Nanobody mutations against a flavin reductase family protein

The target was a flavin reductase family protein from the TACK group of archaea, and the binder was a 125-residue nanobody. All structures and binding effects described here were computed, not measured.

Target sequence: MLQGPNKVKVSLPPKLEFHFPCPIVLVTCGDIKRNNIIAIGAISHACIDPPMLGIAIGHARHSYKIIAASDGFVVNVPRGNQVKIVDFCGNFSGKNLDKFAACKLTAARSQKVSAPQILEFPINIECAMRERLNLGSHDFFFGEIVAIHVDESILDKSGKIDKTKLDPMTAFKESYWSLGEPLLSFGSTKSL

Starting nanobody: QVQLVESGGGLVQTGGSLRLSCAASGRTYSIAIMGWFRQAPGKEREFVSSIVIDFGSTFYANSVKGRFTISRDNAKNTVYLQMNSLKAEDTAVYYCAAMGPRGNDLESVESYDYWGQGTQVTVSS

Numbering runs sequentially along each chain, not by an antibody scheme. Mutations always refer to the binder.

The starting design sat on two helical stretches of the target and the loop between them. In CDR2, Phe55 packed against the target's Lys84, Ile85, Phe88 and Cys103, while Asp54 formed a salt bridge with that lysine. The binder's Val52, Ser57 and Phe59 gathered around the target's Ala102. Ala32 and Ile33 of CDR1 joined Met99 of CDR3 against the target's Phe92, and the binder's Asp105 and Leu106 reached the target's Asn96 and Leu97.

Round 1. The mutations were Ala32 to Ser and Gly100 to Val. Ala32 had packed on the target's Phe92, which Gly100 only grazed. With both introduced, what we saw was looser predicted binding, so the starting design remained the working design. Both positions kept their contacts, and the binder's Gly103 gained a backbone hydrogen bond with the target's Asn91. These contacts did not explain the decline.

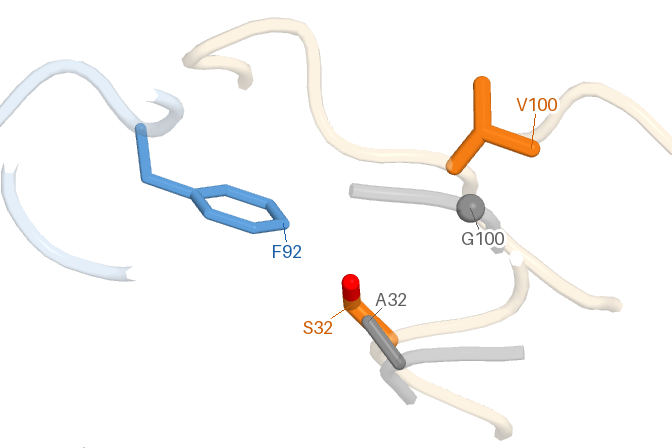
Ala32 to Ser and Gly100 to Val beside the target's Phe92, with old side chains gray, new ones orange and target residues blue. Throughout, dashed lines are the polar contacts of just the one model drawn; a bond that most other predictions lack is treated as absent in the text.

Round 2. Three CDR3 positions changed: Pro101 to Ile, Gly103 to Asp and Asp105 to Glu. The first two had lightly touched the target's Asn91 and Phe92, and Asp105 had rested on its Asn96. The target was predicted to find this a far looser partner, and it was dropped. No reliable pose emerged. Proline restricts a backbone and glycine permits unusual turns, so losing both may have reshaped the loop.

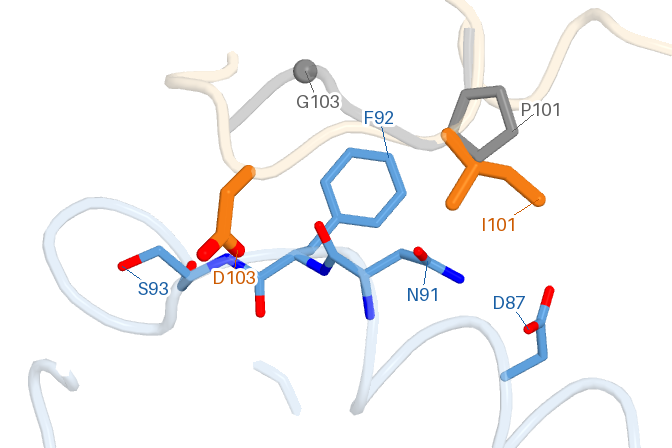
Gly103 to Asp and Pro101 to Ile, laid onto the earlier pose, near the target's Asp87, Asn91, Phe92 and Ser93.

Round 3. Ala32 to Ser was combined with Ile53 to Leu and Arg102 to Gly. Ala32 had lain against the target's Phe92, Ile53 had no lasting contact, and Arg102 had brushed the target's Asn91. The variant performed better in the prediction and became the working design. Ser32 kept the packing, Leu53 stayed out of contact, and Gly102 made a backbone-to-backbone hydrogen bond with the target's Asn91. Glycine may have let CDR3 settle closer, although no single mutation could be credited.

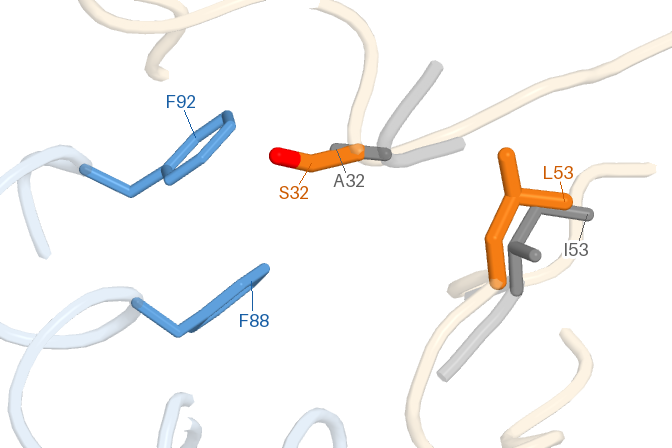
Ala32 to Ser and Ile53 to Leu, with the target's Phe88 and Phe92.

Round 4. Next came Gly100 to Phe, Pro101 to Val and Gly103 to Asn. Pro101 had packed on the target's Asn91; both glycines had skimmed its Phe92, and Gly103 also its Ser93. The prediction flagged this set as probably far looser than the working design, which stayed. The binder could not be placed with confidence. Added bulk may have crowded a loop that approached the target through its backbone.

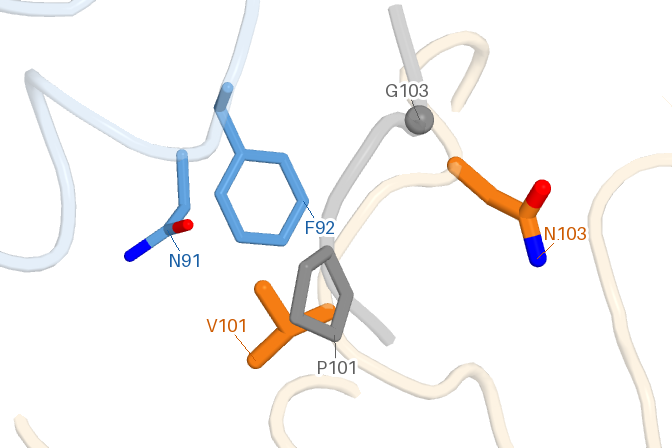
Pro101 to Val and Gly103 to Asn near the target's Asn91 and Phe92.

Round 5. The mutations were Gly56 to Pro in CDR2, with Gly103 to Arg and Leu106 to Met in CDR3. Gly56 had grazed the target's Lys104, Gly103 its Phe92 and Ser93, and Leu106 had packed on its Leu97. Introducing them gave much looser predicted binding, and none was kept. There was no dependable pose to inspect. Either glycine replacement could have distorted its loop, leaving the methionine's effect unknown.

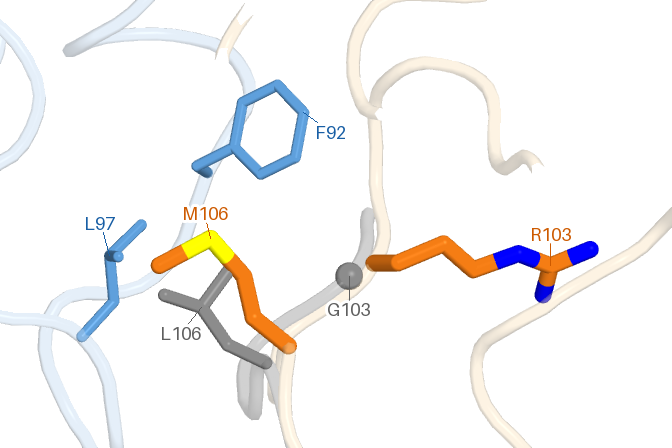
Gly103 to Arg and Leu106 to Met with the target's Phe92 and Leu97.

Round 6. This round made Asp54 to Asn, Ser57 to Gln and Asn104 to Phe. Asp54 had paired with the target's Lys84, Ser57 had hydrogen-bonded to the backbone of its Ala101 and Ala102, and Asn104 had shared a backbone hydrogen bond with its Asn96. So engineered, the binder was modelled as a far looser partner and was set aside. Its placement was uncertain. Neutral asparagine cannot form a salt bridge, and glutamine was perhaps too long for serine's close approach.

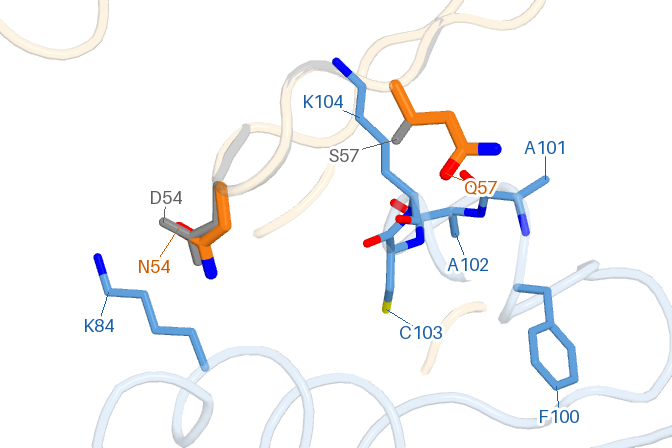
Ser57 to Gln and Asp54 to Asn, laid onto the earlier pose, with the target's Lys84 and Phe100 through Lys104.

Round 7. Two CDR2 aromatics changed: Phe55 to Trp and Phe59 to Leu. Phe55 had filled the patch around the target's Ile85 and Phe88, and Phe59 had covered its Ala101 and Ala102. Against the target, the variant was predicted to perform far worse than the working design and was discarded. Trp55 kept the old contacts and added packing on the target's Lys104, but Leu59 lost steady contact and the binder's Val52 came off the target's Phe88. Leucine probably lacked the reach, and tryptophan may have displaced its neighbours.

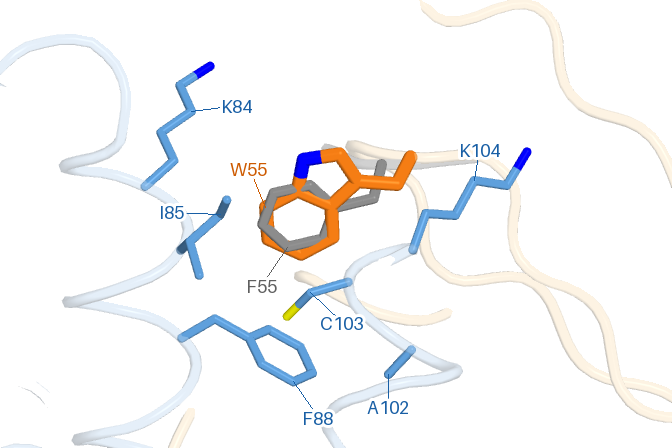
Phe55 to Trp among the target's Lys84, Ile85, Phe88, Ala102, Cys103 and Lys104.

Round 8. The mutations were Val52 to Lys, Asp54 to Glu and Asp105 to Pro. Val52 had packed on the target's Phe88 and Ala102, Asp54 had bridged to its Lys84, and Asp105 had touched its Asn96. The computed verdict was probably far looser binding, so the working design stood. No trustworthy pose was found. Lysine would bring charge into a nonpolar contact, while glutamate keeps aspartate's charge but changes its reach; either could have contributed, as could the proline.

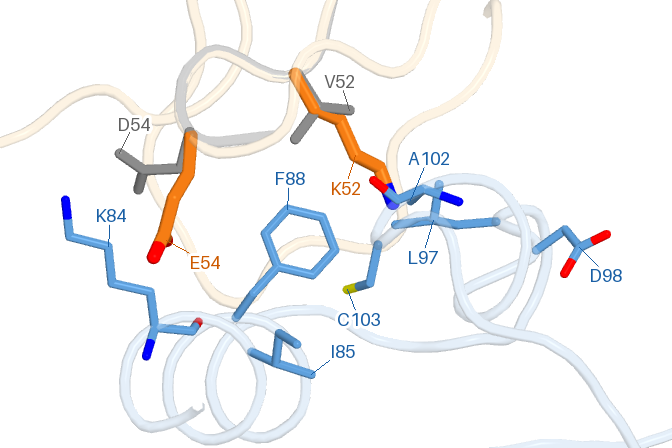
Val52 to Lys and Asp54 to Glu, laid onto the earlier pose, near target residues including Lys84, Phe88 and Ala102.

Round 9. Phe59 to Leu was paired with Gly102 to Met. Phe59 had rested on the target's Ala101 and Ala102, and Gly102 had hydrogen-bonded to the backbone of its Asn91. With these introduced, predicted binding was much looser, and both were dropped. The model settled on no convincing pose. Leu59 had now appeared in two poor variants, which suggested the ring mattered, though methionine may also have disturbed CDR3.

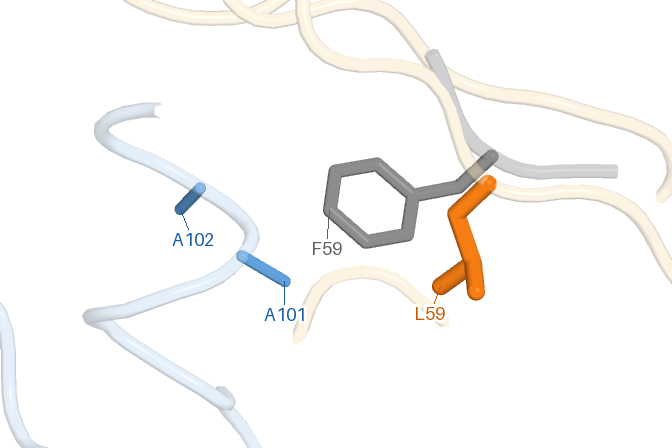
Phe59 to Leu beside the target's Ala101 and Ala102.

Round 10. CDR3 received Pro101 to Asn, Gly103 to Leu and Asn104 to His. Pro101 had packed on the target's Asn91, Gly103 had brushed its Phe92 and Ser93, and Asn104 had bonded to its Asn96 backbone. The target was expected to find this a far looser partner, and it was not kept. Asn101 preserved the packing, while Leu103 pressed on the target's Phe92 and Ser93 and gained a backbone hydrogen bond with its Asn91. His104, however, lost the bond to the target's Asn96 and only grazed its Ser93. The new contacts apparently did not pay for a rearranged loop.

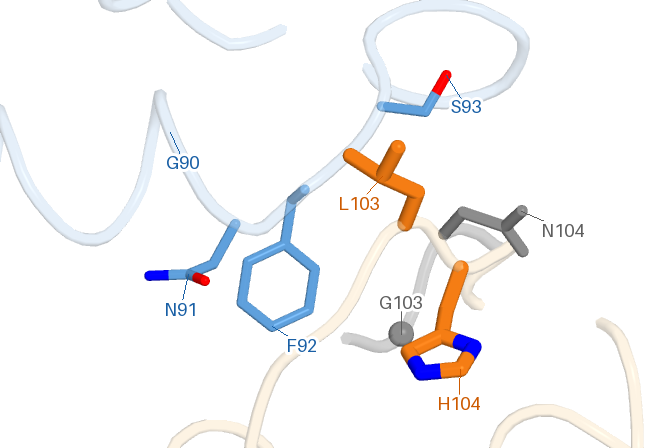
Gly103 to Leu and Asn104 to His, with the old binder laid onto the new pose, beside the target's Gly90 through Ser93.

Round 11. The mutations were Gly100 to Val and Ser111 to Met. Gly100 had only skimmed the target's Phe92, and Ser111 had no regular contact. The variant performed better in the prediction and became the working design. Neither new side chain added contact, but the binder's Pro101 now packed on the target's Phe92, and Gly103 formed a backbone hydrogen bond with its Ser93. The benefit was probably indirect, through loop shape. Val100 had accompanied a decline in round 1, so either its surroundings mattered or Met111 supplied the gain.

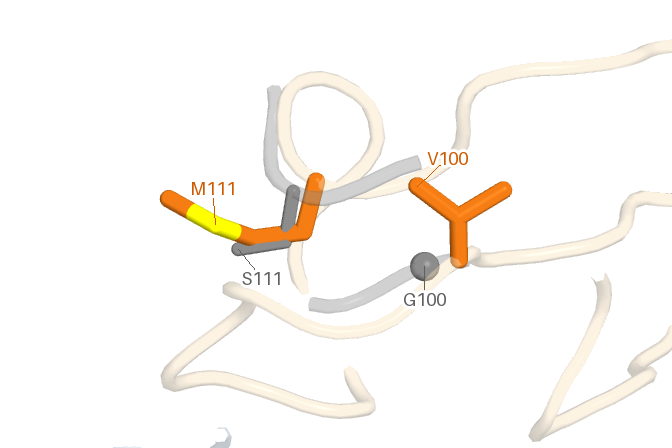
Gly100 to Val and Ser111 to Met, with no target residue near enough to draw.

Round 12. This round combined Asp54 to Gln, Gly56 to Asn and Asp105 to Tyr. Asp54 had paired with the target's Lys84, Gly56 had grazed its Lys104, and Asp105 had packed on its Asn96. The prediction marked the trio as probably far looser, leaving the working design unchanged. No reliable pose resulted. This was the third Asp54 replacement to end that way, hinting that both charge and length mattered, though each came with other mutations.

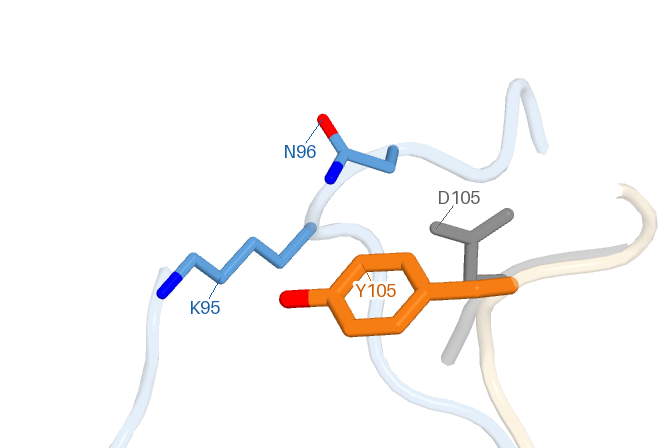
Asp105 to Tyr near the target's Lys95 and Asn96.

Round 13. The mutations were Ser30 to Ile in CDR1, with Asp105 to Ser and Asp113 to Asn in CDR3. Only Asp105 had made steady contact, with the target's Asn96. Introducing them gave tighter predicted binding, and all three entered the working design. Ile30 and Asn113 stayed off the target, Ser105 only brushed its Asn96, and the binder's Ser57 lost its hydrogen bond to the target's Ala101. The contacts did not account for the gain; removing two negative charges may have helped.

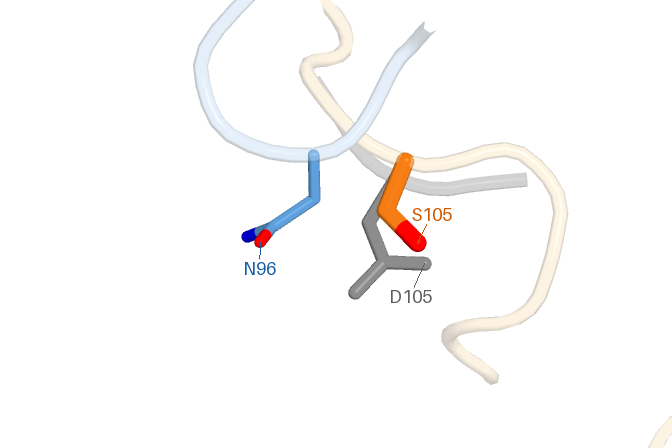
Asp105 to Ser beside the target's Asn96.

Round 14. Each CDR took one mutation: Ser32 to Met, Gly56 to Ser and Gly102 to Ser. Ser32 had packed on the target's Phe92, Gly56 had skimmed its Lys104, and Gly102 had bonded to its Asn91 backbone. The result was modelled as a far looser partner and was dropped. Met32 additionally reached the target's Phe88, Ser56 kept its light touch, and Ser57 regained its bond to the target's Ala101. But Ser102 lost steady contact, and Asn104 let go of the target's Ser93 and Asn96. CDR3 had seemingly lifted away, through added bulk at position 102 or 32.

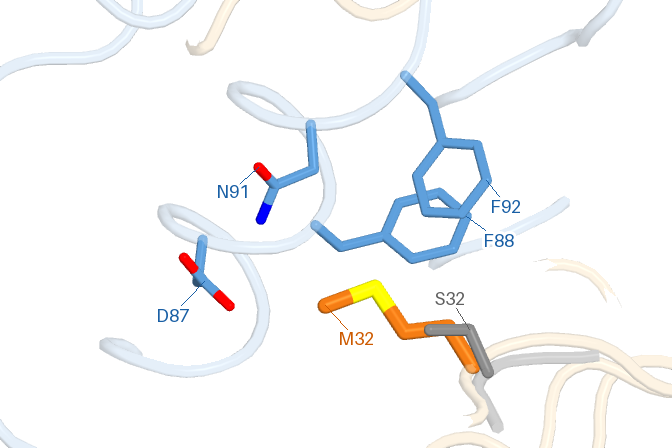
Ser32 to Met with the target's Asp87, Phe88, Asn91 and Phe92.

Round 15. The mutations were Asn104 to Asp and Ser108 to Gly. Asn104 had packed on the target's Ser93 and bonded to its Asn96 backbone, while Ser108 had no lasting contact. The variant's predicted performance was about on par with the working design, which was retained. Asp104 kept both interactions and added packing on the target's Lys95, without a salt bridge; Gly108 remained out of contact. The similar shapes of aspartate and asparagine probably preserved the loop.

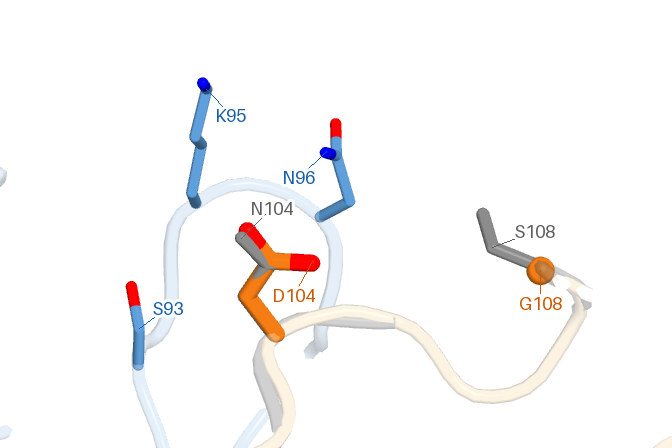
Asn104 to Asp and Ser108 to Gly with the target's Ser93, Lys95 and Asn96.

The best design was that of round 13, carrying Ile30, Ser32, Leu53, Val100, Gly102, Ser105, Met111 and Asn113. Its predicted binding was far better than the start's, with a confidently modelled interface.

Final nanobody: QVQLVESGGGLVQTGGSLRLSCAASGRTYIISIMGWFRQAPGKEREFVSSIVLDFGSTFYANSVKGRFTISRDNAKNTVYLQMNSLKAEDTAVYYCAAMVPGGNSLESVEMYNYWGQGTQVTVSS

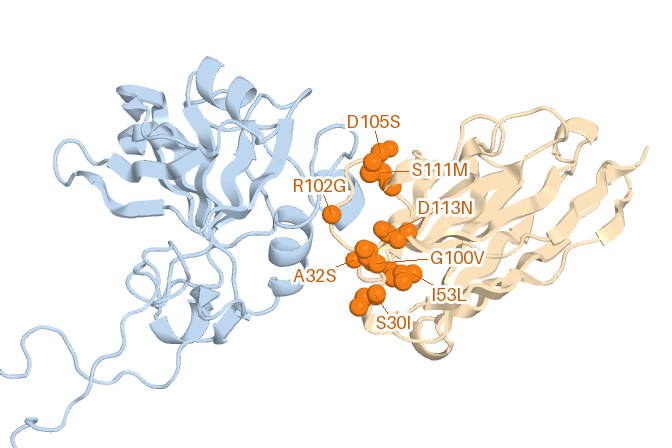
The whole final complex, with the target pale blue, the binder pale orange and side chains that differ from the start as orange spheres.

Because mutations always came in groups, the preferences at single positions remain inferences. On the target's helices, the predictions favored keeping CDR2's contacts: nonpolar Val52 and Phe55 against the target's Phe88, a short acidic Asp54 for its Lys84, and small Ser57 and aromatic Phe59 over its Ala102. The target's Phe92 suited a surround of the binder's Ser32, Ile33, Met99 and Pro101.

Along the target's loop, the predictions favored backbone pairing: the binder's Gly102 with the target's Asn91, Gly103 with its Ser93, and Asn or Asp at position 104 with its Asn96, followed by nonpolar Leu106 against its Leu97. They argued against replacing the binder's Gly56, Gly102, Gly103, Pro101 or Asp54, shrinking Phe59, putting charge at position 52, or placing large rings at positions 100, 104 and 105. Extra side-chain contact was not enough when existing contacts were lost in exchange.